# Binder mutations at the interface with a *Veillonella montpellierensis* CoA-binding protein

The target is a CoA-binding protein from *Veillonella montpellierensis*.

Target sequence: MTIEEALKKDVVWAVLGATPKENKFGFKLYKRLKSYGYEVYPVNPNAEQVDGDICYSTLTDIPKVVDIVNVVVPEQVGVAAMSECEKLGISTVWLQPGADTDAVINAAKERNINVIIDCVLVQLP

Starting minibinder sequence: SPEARALREMKRHMRQVQELRRREAEAGGSSPADSARITDLWSLMVDAAEQLPPEVRRELWAQVR

This is the structural model for those sequences.
């Protein structure tokens, strides 16, 4: 899946590392995707809501099939999420700057998960 | 001016990211602290870029990638 394909309006997103803290990257990412009209689900085990919407503790808890996970979490959480993506059949991840460590990239590639390394906020101004 | 300040801030954040990436390349990997710092600097760069004319921000984003 290319960046152009990932940005099609029928693509369903999750933001792993979404947060209610408005000054944080995870809030801005979630809000921008929502503002552009994407179906997007926030994932953070430490938040009940993000931007007034229900936040899910894990990718598994999302009640919809997710096409792409936008990753903005620390390395260890990102690596663990690749196993969860594999179990769920999620075959594309979008790694934000700072979440794009070799360990996360390798964990995705080992599981045949397609990796995009870019910033959603640059692609959706 | 607000635009001139935003340009200075964005360039400052860009330099800090470049230094962290250089340190990562020299060390053969990224530390958790450096990775978290890159995430925060990118968030700040986006804030600054939103105050810039589209043509200016497009040019700057090309330099970061």
């Amino acid at each position: 899946m290319t960046i152009e394909e990932a940005l099609k309006k029928d693509v369903v997103w999750a933001v792993l590392g979404a947060t209610p803290k408005e000054n944080k990257f995870g809030f801005k990412l979630y809000k921008r995707l929502k503002s552009y009209g994407y179906e997007v689900y926030p994932v953070n085990p430490n938040a009940e809501q993000v931007d007034g919407d229900i936040c899910y503790s894990t990718l598994t808890d999302i009640p919809k099939v997710v096409d792409i996970v936008n990753v903005v979490v620390p390395e260890q959480v990102g690596v663990a999420a690749m196993s969860e993506c594999e179990k769920l059949g999620i075959s594309t991840v979008w790694l934000q700057p700072g979440a794009d460590t070799d360990a996360v990239i390798n964990a995705a590639k080992e599981r045949n998960i397609n990796v995009i390394i870019d910033c959603v906020l640059v692609q959706l101004p | 001016s607000p635009e001139a300040r935003a340009l200075r801030e964005m360039k400052r954040h860009m330099r800090q990211v470049q230094e962290l990436r250089r340190r990562e390349a020299e060390a053969g990997g990224s530390s958790p602290a450096d990775s978290a710092r890159i995430t925060d600097l990118w968030s700040l760069m986006v804030d600054a870029a939103e105050q810039l004319p589209p043509e200016v921000r497009r040019e700057l984003w090309a330099q970061v990638r």

Nothing was measured in the laboratory: all structures and effects on binding described here are computed predictions.

## Helix 2 and the binder's C-terminus

The first mutant, T39H+S43D, changed two residues in binder helix 2 that lay against target F25. T39 also hydrogen-bonded to the backbone of target P97, and S43 to target K28. Predicted binding was much weaker, so the starting design remained the parent. Both new residues still met F25 and D43 formed a salt bridge with K28, but the bond to P97 was gone. That loss may have mattered, though the mutations were not tested separately.

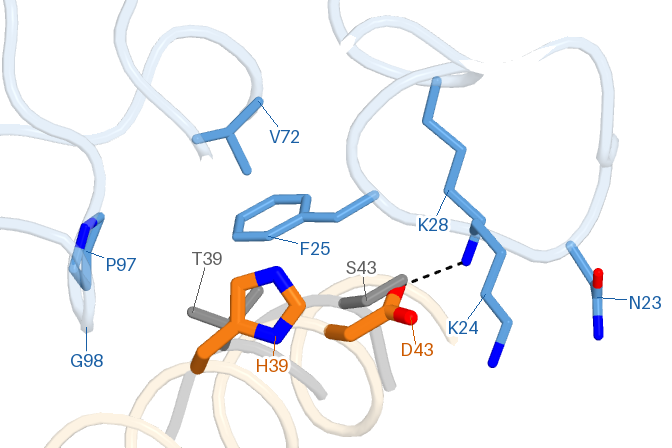
T39H+S43D near target F25, K28 and P97, with old side chains in gray, new ones in orange and target residues in blue. Only one of the repeated predictions is pictured each time, with dashes for its possible hydrogen bonds; a bond that most other predictions lack is treated as absent in the text.

I38F altered a helix 2 residue that rested on the target loop at P97 and G98. It was predicted to diminish binding sharply. F38 reached the same residues, but the binder lost T39's bond to P97, S43's backbone bond to K28 and R65's salt bridge with target D118. The larger ring probably shifted the binder out of position.

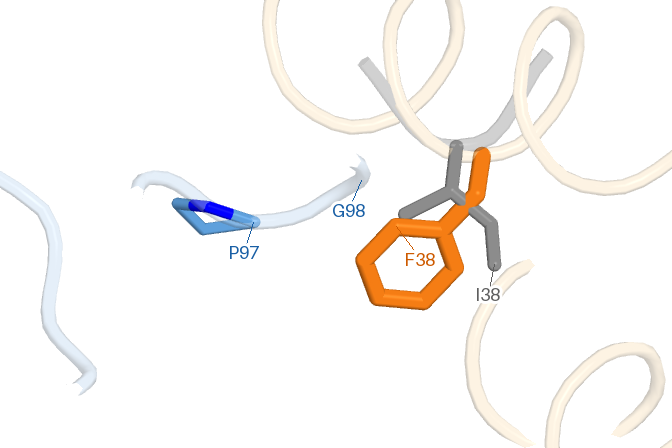
I38F beside target P97 and G98.

E50D shortened the helix 2 side chain that formed a salt bridge with target R32. Predicted binding was essentially unchanged, and the mutation was not kept. D50 made the same bridge, suggesting that either acid could reach the flexible arginine.

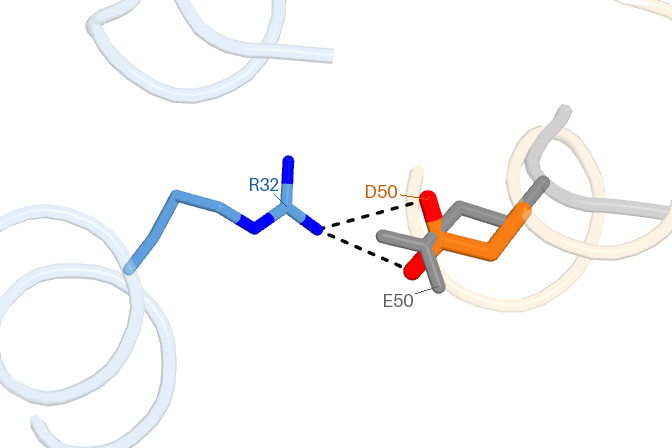
E50D with target R32.

In V46Q+R65Y, the helix 2 valine had contacted target L121, while the C-terminal arginine had paired with target D118 and lain against V122. This mutant was predicted to bind more weakly. Q46 still touched L121, Y65 hydrogen-bonded to D118 and met V122, and binder R57 and R58 settled against target P125. A polar glutamine may have suited the leucine poorly, but the tyrosine could also have been responsible.

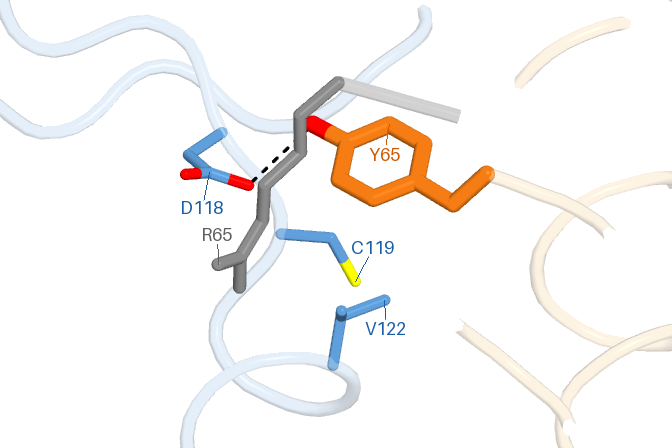
R65Y near target D118, C119 and V122, with the old binder laid onto the new pose.

I38A trimmed the side chain that covered target P97 and G98. Predicted binding was far weaker. A38 only grazed G98, and the binder lost R21's salt bridge with target D100 and S43's backbone bond to K28. Together with I38F, this suggested that the loop needed a nonpolar partner close to isoleucine in size and shape.

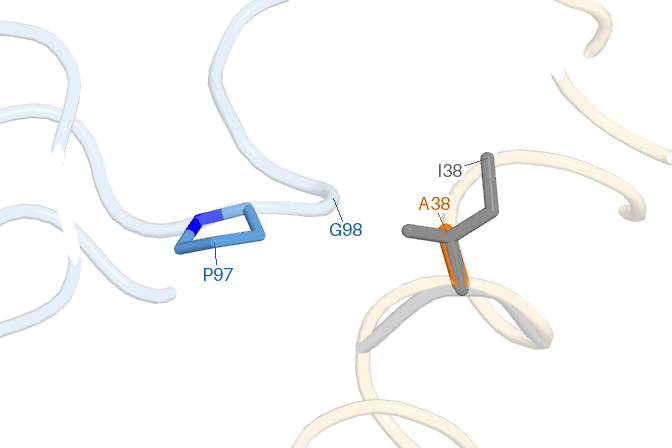
I38A beside target P97 and G98.

## Helix 3 and the patch around target F25

R57L replaced a helix 3 arginine that only brushed target P125. The mutation was predicted to diminish binding greatly, and the binder could no longer be placed reliably on the target. So light a contact did not explain the result.

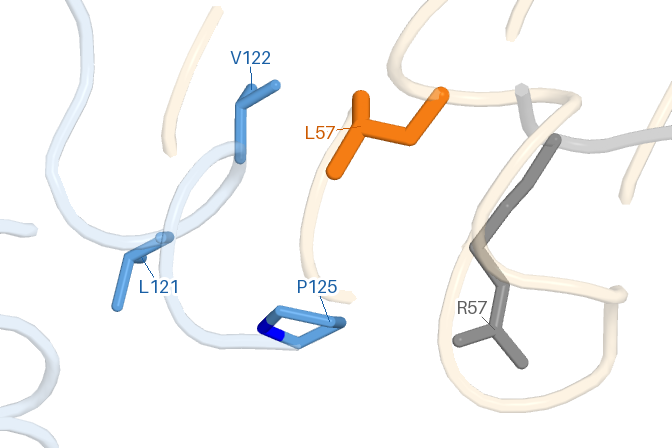
R57L near target L121, V122 and P125.

S43N changed the helix 2 serine that touched target F25 and hydrogen-bonded to K28. Predicted binding was stronger, and this mutant became the parent. N43 kept the F25 contact and a bond to K28, and it also bonded to the backbone of target N23, which the longer amide was probably better able to reach. Binder R57 and R58 now lay against target P125, although R57 came close to the like-charged target R32. Those arginine contacts had also appeared in V46Q+R65Y, so they did not guarantee a gain.

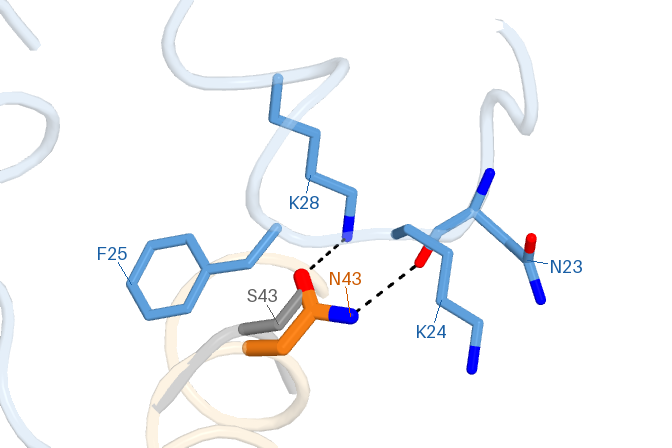
S43N among target N23, K24, F25 and K28.

R21H+N43W replaced the helix 1 arginine paired with target D100 and the asparagine contacting target N23, F25 and K28. The mutant was predicted to bind far more weakly, and its position on the target was uncertain. A shorter, mostly uncharged histidine was unlikely to preserve the salt bridge, and tryptophan may have crowded the asparagine's site. Either could have been enough.

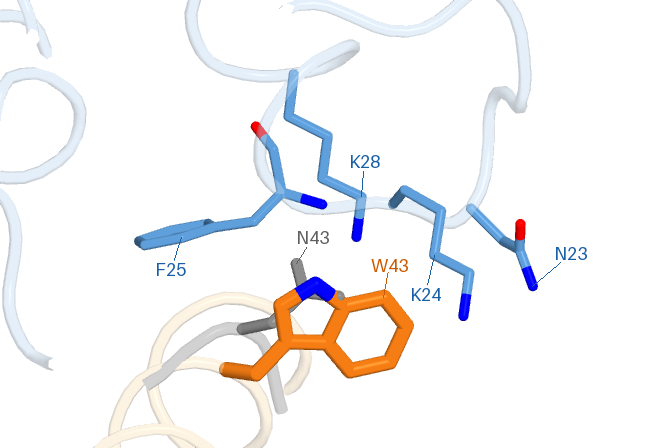
N43W near target N23, K24, F25 and K28.

## The rim of the interface

A33E added a negative charge at a helix 2 position with no consistent contact with the target. Predicted binding stayed about level, and the parent was retained. E33 found no steady partner either, which probably explained the lack of effect.

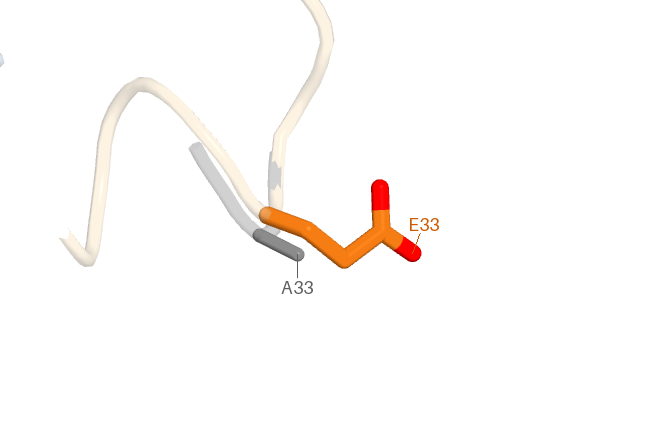
A33E, with no target residue close enough to be drawn.

S30M+P54D changed a binder loop serine that skimmed target E75 and T101, and a helix 3 proline that grazed target P125. The pair was predicted to diminish binding substantially. Neither new residue held a contact, binder R57 and R58 left P125, and binder E24 approached the like-charged target D102. The binder may have shifted as a whole, with no way to tell which mutation moved it.

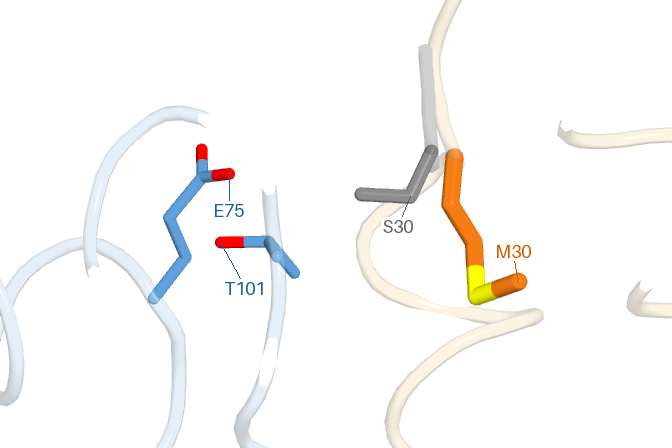
S30M near target E75 and T101.

P54E changed that proline alone, at its light contact with target P125. Predicted binding was weaker. E54 lay more fully against P125, so lost contact was not the explanation. Proline's rigidity may have helped set the start of helix 3, which would also fit the result with aspartate.

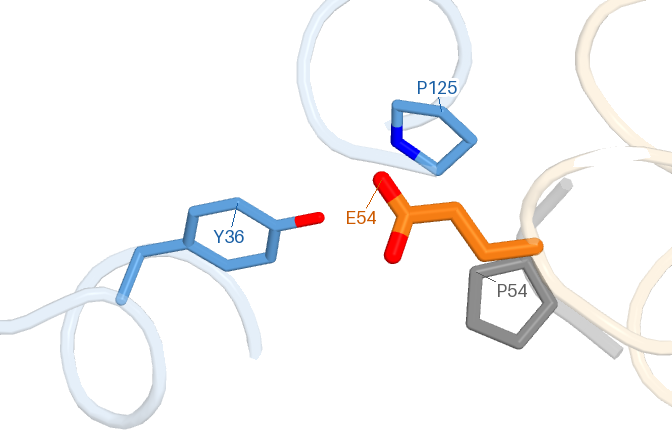
P54E near target Y36 and P125.

## Helix 2 and the loop before it

I38E+T39N replaced the isoleucine on target P97 and G98 and the threonine that met F25 and bonded to the P97 backbone. This mutant was predicted to bind much more weakly. E38 stayed on the loop but sat near the negatively charged target D100, whose salt bridge with binder R21 disappeared. N39 touched F25 without bonding to P97, and binder R57 left target P125. Charge repulsion and the missing hydrogen bond were both plausible causes.

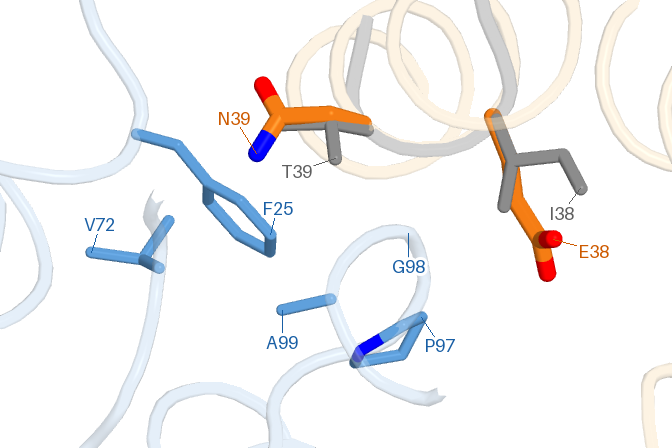
I38E+T39N beside target F25, P97, G98 and A99.

W42Y changed the helix 2 tryptophan that spanned target F25, P97 and C119. It was predicted to diminish binding. Y42 touched the same residues, but binder R57 and R58 came away from target P125. The smaller, more polar ring probably filled this hydrophobic site less well.

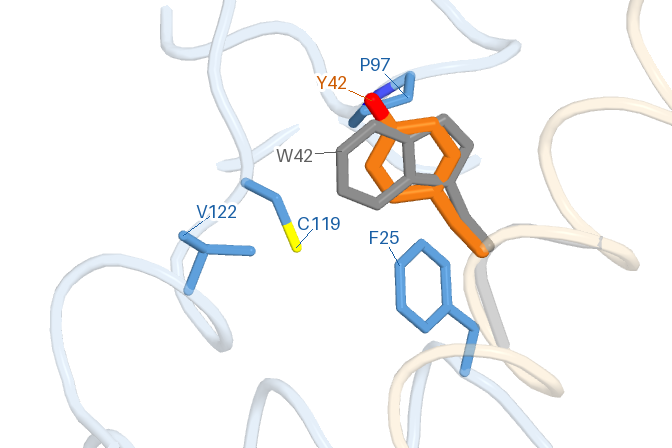
W42Y among target F25, P97, C119 and V122.

T39I+N43F put nonpolar side chains in place of the two residues beside target F25 that hydrogen-bonded to target P97, N23 and K28. Predicted binding was much weaker. F43 spread over N23, K24, F25 and K28, and binder E50 gained a salt bridge with K28, but the hydrogen bonds from both positions were lost. I39 met only target G98, while binder I38 left P97 and R57 left P125. Added hydrophobic surface apparently could not replace the polar contacts.

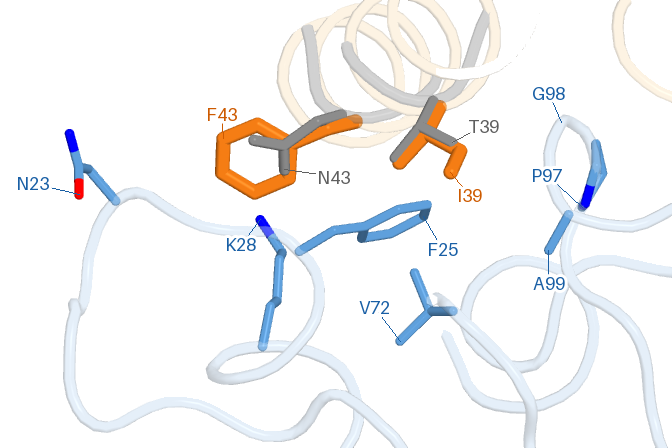
T39I+N43F near target N23, F25, K28, P97 and G98.

S30T added a methyl group to the loop serine that lightly touched target E75 and T101. The mutant was predicted to bind more weakly. T30 sat against T101, but binder R57 and R58 lost target P125. A larger residue here may have tilted the binder, as the mutant carrying S30M had also suggested.

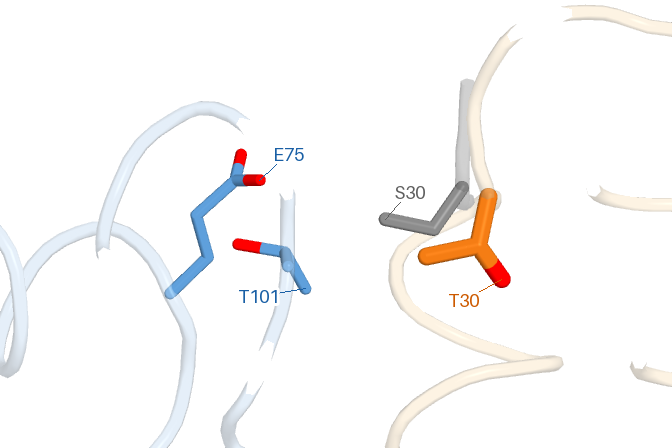
S30T near target E75 and T101.

## The side facing target R32, L121 and V122

E50D+R65I changed the glutamate paired with target R32 and the terminal arginine that contacted target D118 and V122. The pair was predicted to boost binding, and it became the parent. D50 preserved its salt bridge, while I65 gave up the one with D118 and stayed against V122. Since E50D alone had been neutral in the starting design, a better hydrophobic match between isoleucine and valine was the likelier cause, although R65I was never tested alone.

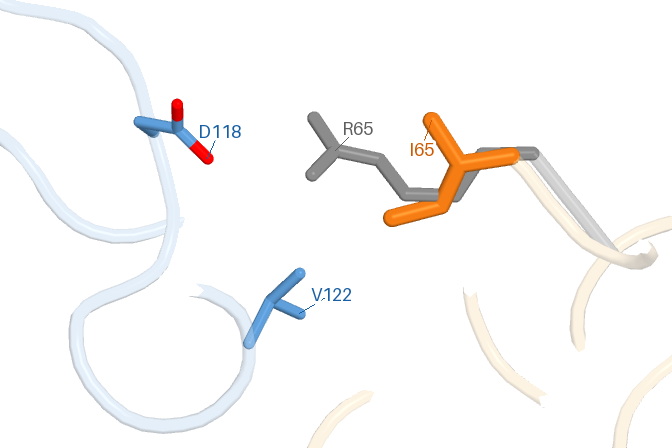
R65I near target D118 and V122.

V46I+D50M enlarged the helix 2 residue on target L121 and removed the acid paired with target R32. Predicted binding was far weaker, with no dependable placement of the binder, and neither mutation was kept. Methionine could not form the salt bridge, and isoleucine may have crowded L121, but their effects could not be separated.

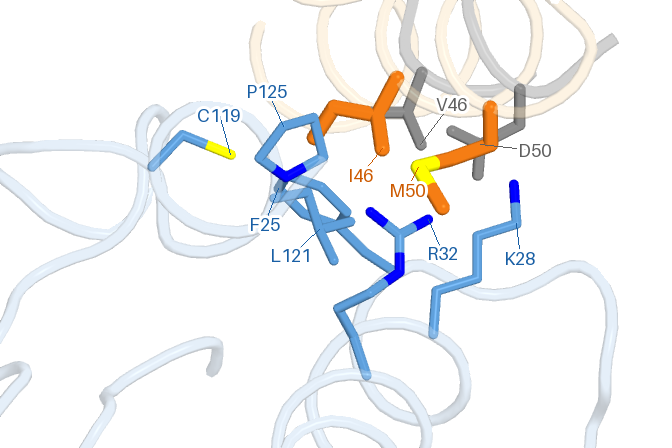
V46I+D50M near target K28, R32 and L121, with the mutant laid onto the parent's pose.

## What the predictions favor for this target

The best design carried S43N+E50D+R65I. It had a confidently modelled interface and was predicted to bind far more tightly than the starting design.

Final sequence: SPEARALREMKRHMRQVQELRRREAEAGGSSPADSARITDLWNLMVDAADQLPPEVRRELWAQVI

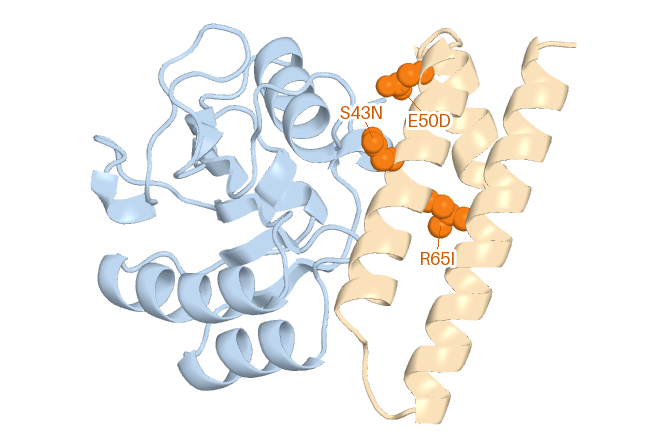
The whole final complex, with the target in pale blue, the binder in pale orange and side chains that differ from the start as orange spheres.

The predictions favored a closely fitted hydrophobic center on binder helix 2: isoleucine at 38 on target P97 and G98, and tryptophan at 42 across F25, P97 and C119. Binder V46, W61 and I65 extended this nonpolar surface over target L121 and V122.

Beside it, the models favored small, neutral hydrogen-bonding residues: threonine at 39 for the target P97 backbone, and asparagine at 43 for the N23 backbone and K28. The evidence for T39, as for V46 and R21, came only from double mutants. Salt bridges surrounded the center, joining binder R21 to target D100, binder D47 to target K28, and an acid at binder position 50 to target R32. The bridge to target D118 appeared dispensable.

The changes to avoid, on these predictions, were a much larger or smaller residue at 38, a smaller ring at 42 and, less certainly, aromatics at 43 or an acid near target D100. Binder S30, P54 and R57 were also best left alone, since replacing each was predicted to diminish binding even though it had touched the target only lightly.